Fitting a nanobody to an anti-sigma factor antagonist

The starting design is a 112-residue nanobody modelled against a largely helical patch on an anti-sigma factor antagonist from the Terrabacteria group. Every structure here is a prediction, and all statements about binding are inferred from those structures rather than measured.

Target sequence: MNSSIRVIEPSGLFDSTQAPKFCHDIEQLLNNKVVTIVVDFKDVTFMDSSGLGALVQSLKITRATGVKLLLCSFNDQLKMLFELTGMDQVFEIFSGREELEQKIDPFSPNSD

Starting nanobody: EVQLVESGGGLVQAGGSLRLSCVASGITMDRNANAWYRQPPGNERDWVATIILFFTVYADSVKGRFTVSRDNAKNTLYLQMNSLEPEDTATYYCWDAFNNIWGQGTLVTVSS

In silico complex, binder last:
């Protein structure tokens, strides 16, 4: 089951121009019976409310199918946006891929 | 022009209730992330609650007592405040994430 982990690496501006592609990529991964989707934001420079909306919609879909959605590698703008909107209390967020990979075993607690 | 206008503040006894309103013009709230903040006298602005799509999230200090909601037909964000305590005394501000715009605030005073 851990081999069913897939990573999406968006880049640049995570906004209304990228939101449809991101949601499509999520749906494609769900069609391939993944267990966990990781979104690595290391190359994302900015996110707005449209990008947040795409993530919230993706969380709804992944929860409905039992798939975990994990986020990592926020820059300061993403950290501020999630903190200001309270979304840091909704999503499972890790500092980077290394931390996330250490916590993806069946006994690692999810962030809340 | 985009504007957010808060109303509904006032003086209330501890244990009482108030409902705050934030009317938006120049934007549509139905797909935005909107939040309530408060600034106690002499202190920094603190996050209170956020609504994105159908998700609501609350600061720990207000969970179970405050409810954020949105009426898309009236383009209005609400904050229902119950079981008010003197430490809830603050100027309450409405915030729109998409435009990064604040209202001018409405003062709530909770007396013991």
């Amino acid at each position: 089951m851990n081999s069913s982990i897939r990573v999406i690496e968006p880049s640049g501006l995570f906004d209304s121009t990228q939101a449809p592609k991101f949601c499509h990529d999520i749906e494609q991964l769900l069609n391939n019976k993944v267990v966990t989707i990781v979104v690595d934001f290391k190359d994302v420079t900015f996110m707005d409310s449209s990008g947040l909306g795409a993530l919230v919609q993706s969380l709804k879909i992944t929860r409905a199918t039992g798939v975990k959605l994990l986020l990592c590698s926020f820059n300061d703008q993403l950290k501020m946006l999630f903190e200001l909107t309270g979304m840091d209390q909704v999503f499972e967020i890790f500092s980077g891929r290394e931390e996330l990979e250490q916590k993806i075993d069946p006994f690692s607690p999810n962030s809340d | 022009e985009v504007q957010l206008v808060e109303s509904g503040g006032g003086l209330v006894q501890a244990g009482g209730s108030l409902r705050l309103s934030c009317v938006a013009s120049g934007i549509t709230m139905d797909r935005n992330a909107n939040a309530w903040y408060r600034q106690p006298p002499g202190n920094e602005r603190d996050w209170v609650a956020t609504i994105i799509l159908f998700f609501t999230v609350y600061a720990d200090s207000v969970k179970g007592r405050f409810t954020v909601s949105r009426d898309n037909a009236k383009n209005t964000l609400y904050l229902q405040m119950n079981s008010l305590e003197p430490e809830d005394t603050a100027t309450y501000y409405c915030w729109d994430a998409f435009n990064n715009i604040w209202g001018q605030g409405t003062l709530v005073t909770v007396s013991s």

Numbering runs sequentially along each chain and follows no antibody scheme. The binder's CDR2 loop makes most of the contacts. Its I52 lies against target L52, V56 and M87, its L53 and F55 meet target V56, its F54 rests on target K60, and its V57 covers target G86, M87 and V90. Binder T50 and framework Y37 hydrogen-bond to the backbone of target T85 and L84, respectively. Framework W47 lies over target T85, G86 and Q89, and W95 of CDR3 also touches that threonine. Each variant mutates the working design, the best nanobody so far, and is compared with it.

For A33->V+F55->K+V57->A, the model predicts severely impaired binding, and no reliable pose emerges. In the working design, binder A33 grazes target S49, while binder F55 and V57 cover nonpolar surface around target V56, M87 and V90. Trading a ring for a charge while shrinking a neighbour may strip that cover, but the three effects cannot be separated.

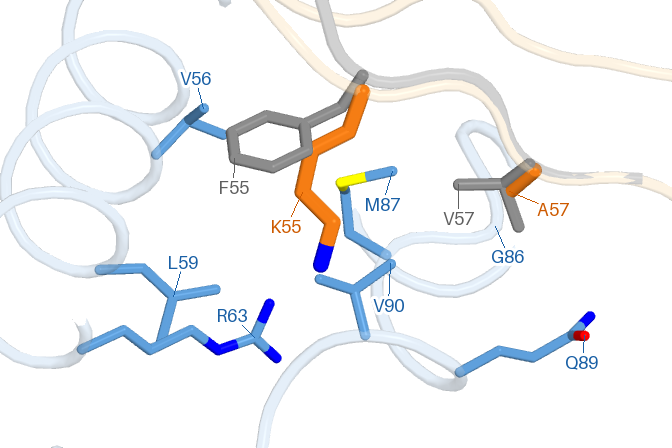
V57->A and F55->K, laid onto the earlier pose near target V56, R63, M87 and V90, with old side chains gray, new ones orange and target residues blue. Here and below, any dashes link polar atoms that lie close in one sampled model; the text goes by what most predictions agree on, which may be fewer bonds.

After V57->R, the predicted interface is much less stable, again with no dependable pose. The binder's valine sits against target G86, M87 and V90, and this mutation comes alone. Arginine is probably too long and too polar for that site, so the starting design stays.

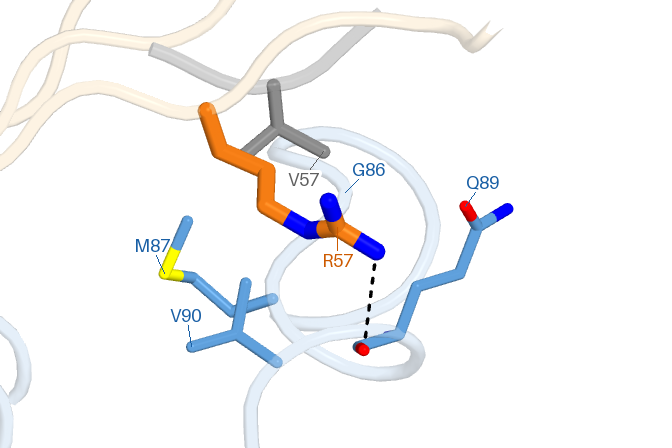
V57->R beside target G86, M87, Q89 and V90.

With N32->D+I52->L+L53->I, computed binding comes out about equal to the working design's. Binder position 32 still only brushes target S49. The new leucine keeps target L52 but loses V56 and M87, and the new isoleucine leaves target V56. Binder F55 and V57 pick up target G53 and V56, respectively, which may compensate. The variant is not kept.

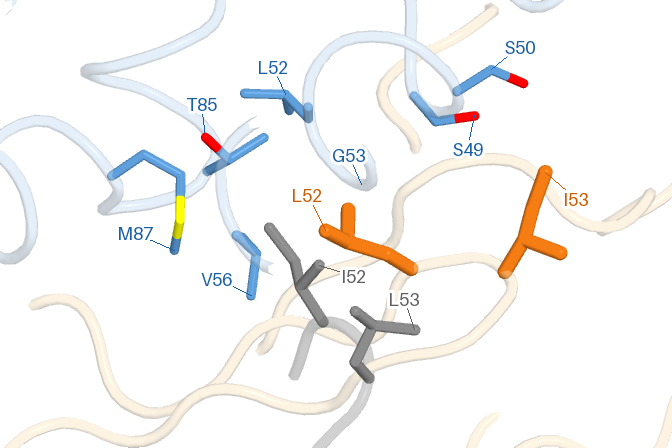
I52->L and L53->I near target S49, L52, V56 and M87.

The variant N32->A+L53->W+F55->D is predicted to bind more loosely, and the model cannot place it with confidence. Binder N32 has little contact to lose, but binder L53 and F55 both lean on target V56. A bulky ring and a carboxylate may be poor partners for that valine, though neither is tested alone.

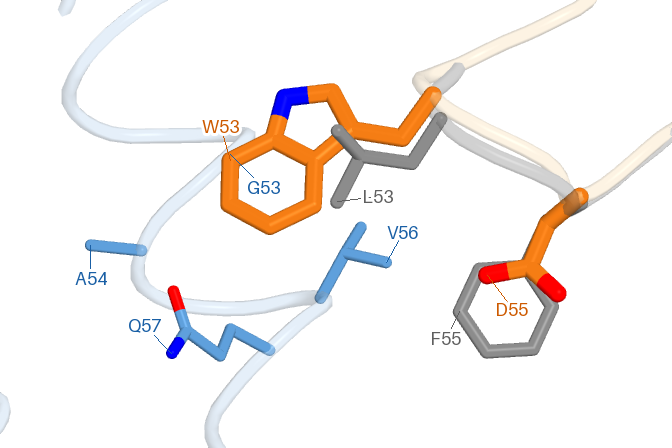
F55->D and L53->W, laid onto the earlier pose near target G53, V56 and Q57.

For F54->W, the model predicts greatly improved binding. Tryptophan rests against target K60 as phenylalanine did, and its broader ring suits the long hydrocarbon stem of a lysine. Binder F55 also gains target M87 and V90, and binder F98 reaches target D48, so the benefit may come from a better seating of the whole nanobody. This variant becomes the working design.

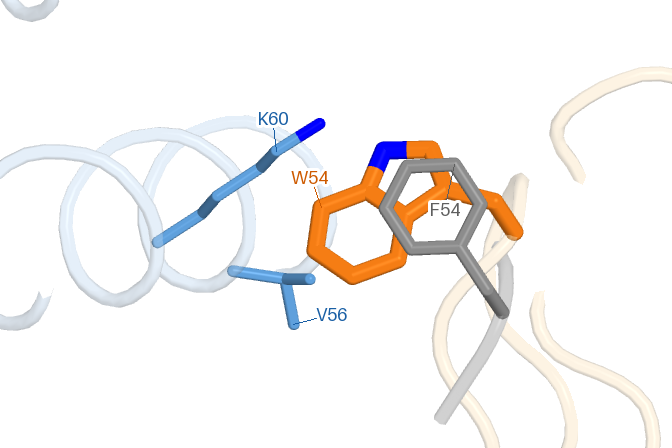
F54->W with target V56 and K60.

The modelled interface after I52->Y+W54->L+V57->T is far less stable, with no trustworthy pose. Tyrosine may crowd the space that binder I52 fills among target L52, V56 and M87. Leucine removes the ring from target K60, and threonine brings a hydroxyl toward target M87 and V90. Any of these could contribute.

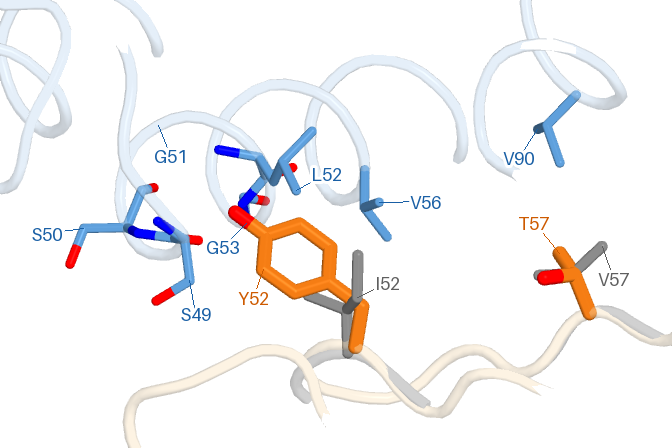
I52->Y and V57->T, laid onto the earlier pose near target L52, G53, V56 and V90.

With I52->V+F55->L+V57->A, predicted binding comes out stronger. All three side chains shrink, yet the valine keeps target L52, V56 and M87, and the leucine keeps target V56, M87 and V90. The alanine only skims the last two. Binder L53 gains target V56 and binder F98 gains target L52 and L81, although binder Y37 loses its packing against target L84. A slimmer CDR2 may let the partners settle closer. All three mutations are carried forward, with the credit shared.

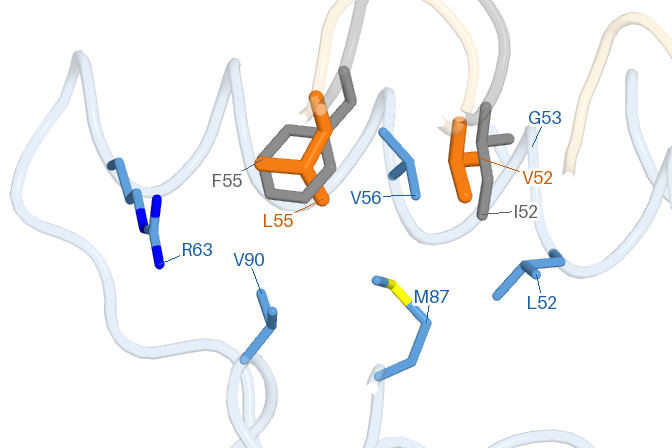
F55->L and I52->V among target L52, V56, M87 and V90.

A57->L is expected to bind far more loosely. Leucine makes fuller contact with target M87 and V90 than alanine does, and binder Y37 regains target L84. However, binder T50, L53 and F98 lose their contacts with target M87, V56 and S49, respectively. The larger side chain seems to prop the interface open, so a local gain costs contacts elsewhere. Alanine stays.

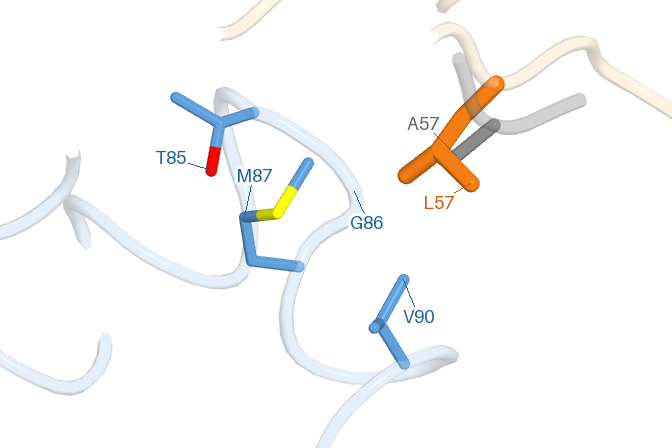
A57->L against target T85, G86, M87 and V90.

For N32->K, the model predicts impaired binding. The lysine lies against target S49 and S50, where the asparagine only grazed S49, but binder F98 loses target L52. The added contact brings no salt bridge and may displace a more useful nonpolar one. Asparagine is retained.

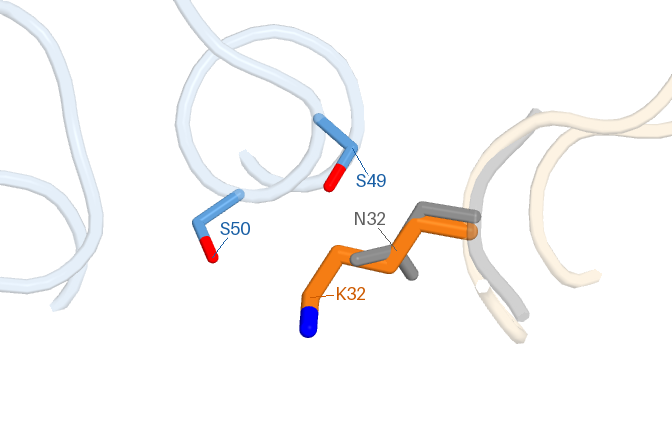
N32->K beside target S49 and S50.

After A33->Q+W54->L+F98->Y, the predicted interface is much less stable, and no credible pose remains. Glutamine needs more room than binder A33 occupies near target L52 and T85. Tyrosine adds a hydroxyl where binder F98 meets target D48, S49, L52 and L81, and target K60 again loses its aromatic partner. W54->L has now appeared in two large predicted losses, but never by itself.

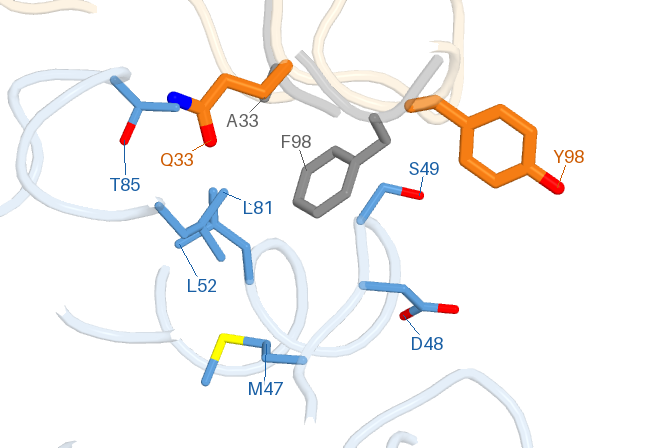
F98->Y and A33->Q, laid onto the earlier pose near target D48, S49, L52, L81 and T85.

With A97->V, computed binding comes out stronger. In CDR3, the alanine hardly reaches target T85, whereas valine sits firmly against it, and binder W54 gains target L59. Two extra methyl groups appear to fill a small gap without pushing the partners apart. The mutation joins the working design.

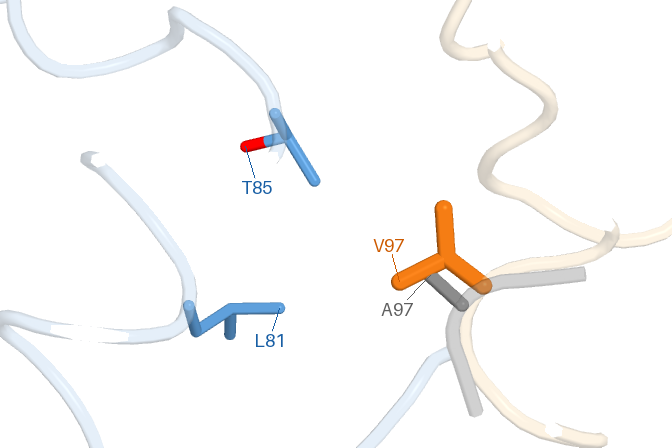
A97->V next to target L81 and T85.

The predicted binding of W54->F is probably indistinguishable from the working design's. Phenylalanine gives up the tryptophan's hydrogen bond to the backbone of target V56 and its contact with target L59, but keeps target V56 and K60 and adds Q57. The contacts do not explain why this exchange mattered so much earlier; the value of a side chain may depend on its neighbours, several of which have changed. Tryptophan stays.

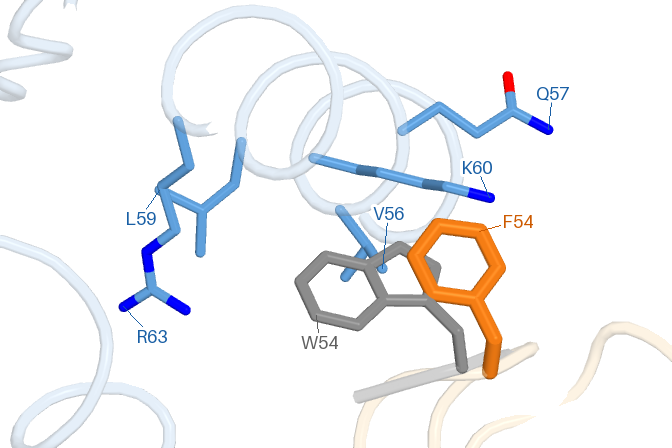
W54->F near target V56, Q57, L59 and K60.

For N32->H+L53->A+F98->P, the model predicts impaired binding. Histidine loses the hydrogen bond that binder N32 now makes to the backbone of target S49. Alanine lets go of target G53 and V56, and proline keeps only target S49 among the phenylalanine's partners. Binder V52 also loses target M87. A new backbone hydrogen bond from binder A33 to target S49 apparently cannot offset so much lost packing.

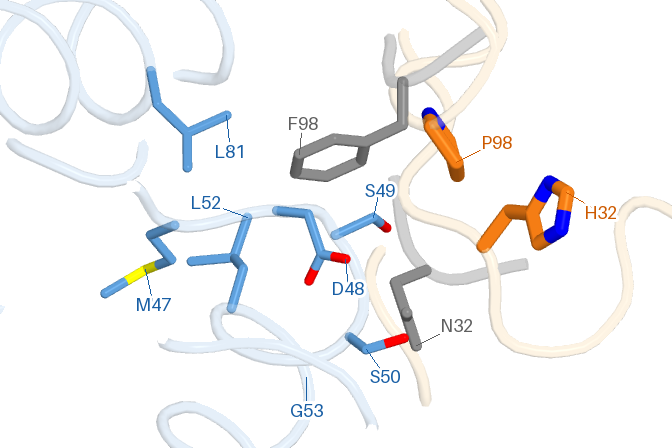
F98->P and N32->H near target D48, S49, L52 and L81.

The modelled interface after L55->E+Y58->S+F98->K is plausibly as stable as before. Glutamate loses target L59 and M87 but keeps V56 and V90 and forms a salt bridge with target R63. Binder S58 makes a backbone hydrogen bond to target Q89, which the tyrosine only grazed, while the lysine gives up nearly all of the phenylalanine's contacts. Binder D30 gains a hydrogen bond to target S49 as binder N32 and W54 lose theirs. Polar gains seem to balance the losses, and the working design stands.

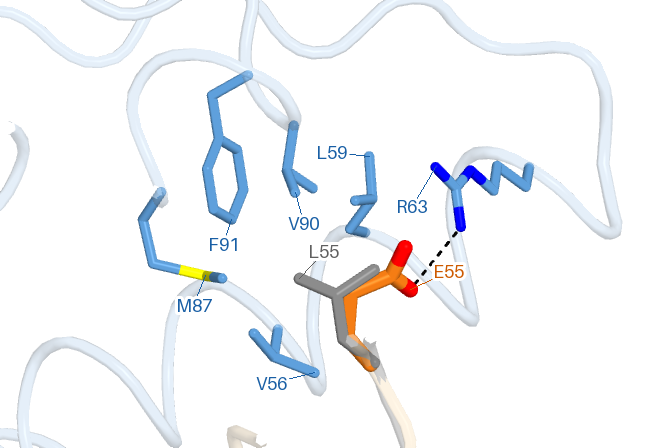
L55->E among target V56, L59, R63, M87 and V90.

With T50->N+W54->E+W95->D, predicted binding comes out far weaker, and the model finds no convincing pose. In the working design, binder T50 hydrogen-bonds to the backbone of target T85, binder W54 spans target V56, L59 and K60, and binder W95 covers target L84. Glutamate could in principle pair with the lysine, but replacing two large rings with acids probably sacrifices too much buried surface.

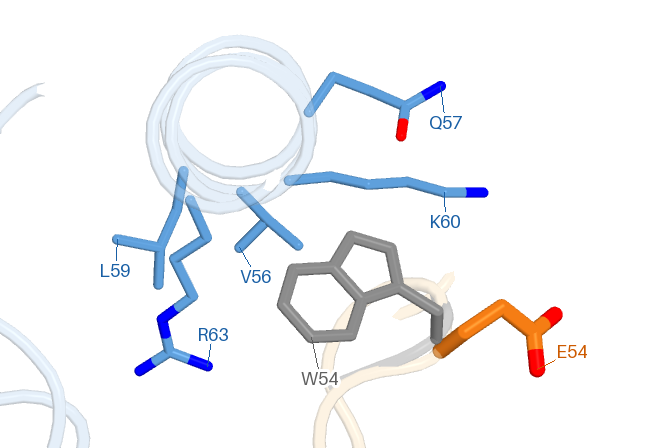
W54->E, laid onto the earlier pose near target V56, L59, K60 and R63.

L53->M+W54->Q+F98->W is expected to bind far more loosely. Methionine keeps target G53 but loses V56, and glutamine scarcely reaches target K60. The new tryptophan holds target D48 and S49 but misses the nonpolar L52 and L81, and binder N32 detaches from target S49. The interface thins in several places, so no single mutation can be blamed.

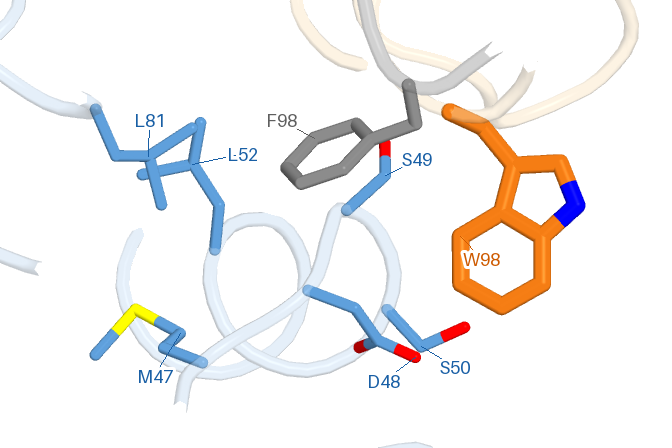
F98->W near target D48, S49, L52 and L81.

The best design overall carries I52->V+F54->W+F55->L+V57->A+A97->V. It is predicted to bind far better than the starting nanobody, and its interface is modelled with confidence.

Final nanobody: EVQLVESGGGLVQAGGSLRLSCVASGITMDRNANAWYRQPPGNERDWVATIVLWLTAYADSVKGRFTVSRDNAKNTLYLQMNSLEPEDTATYYCWDVFNNIWGQGTLVTVSS

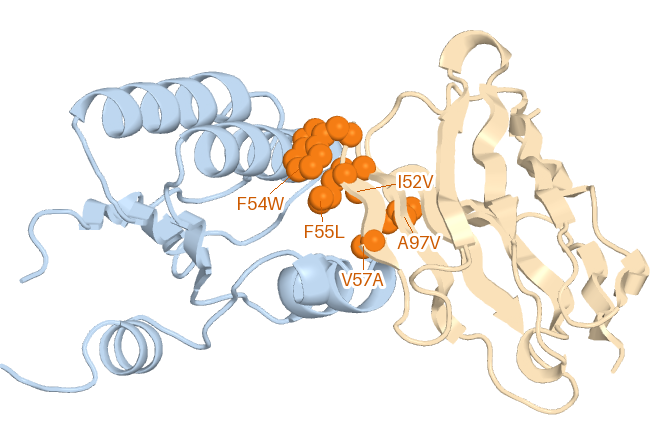
The final complex, with the target pale blue, the binder pale orange and the side chains that differ from the start as orange spheres.

The predictions favor a binder that covers the target's nonpolar L52, V56, L59, M87 and V90 with modest aliphatic side chains, here V52, L53 and L55, and presents an aromatic ring at position 54 to target K60. Tryptophan is the safer ring, although phenylalanine matches it in the refined loop. Binder position 57 does best kept small, and valine at 97 suits target T85. Binder F98 usefully reaches target L52 and L81, and W47 and W95 cover the stretch around target L84 to Q89. Binder N32, Y37 and T50 add hydrogen bonds to the target backbone, though their individual worth is not established.

The models disfavor long side chains at binder position 57 and lysine at 32. Every variant without a ring at 54 also fares badly, although each carries other mutations. Charge is tolerated in the variant that pairs binder E55 with target R63, even with F98 replaced, but brings no net gain. Above all, the predictions favor side chains that add contact without costing their neighbours theirs.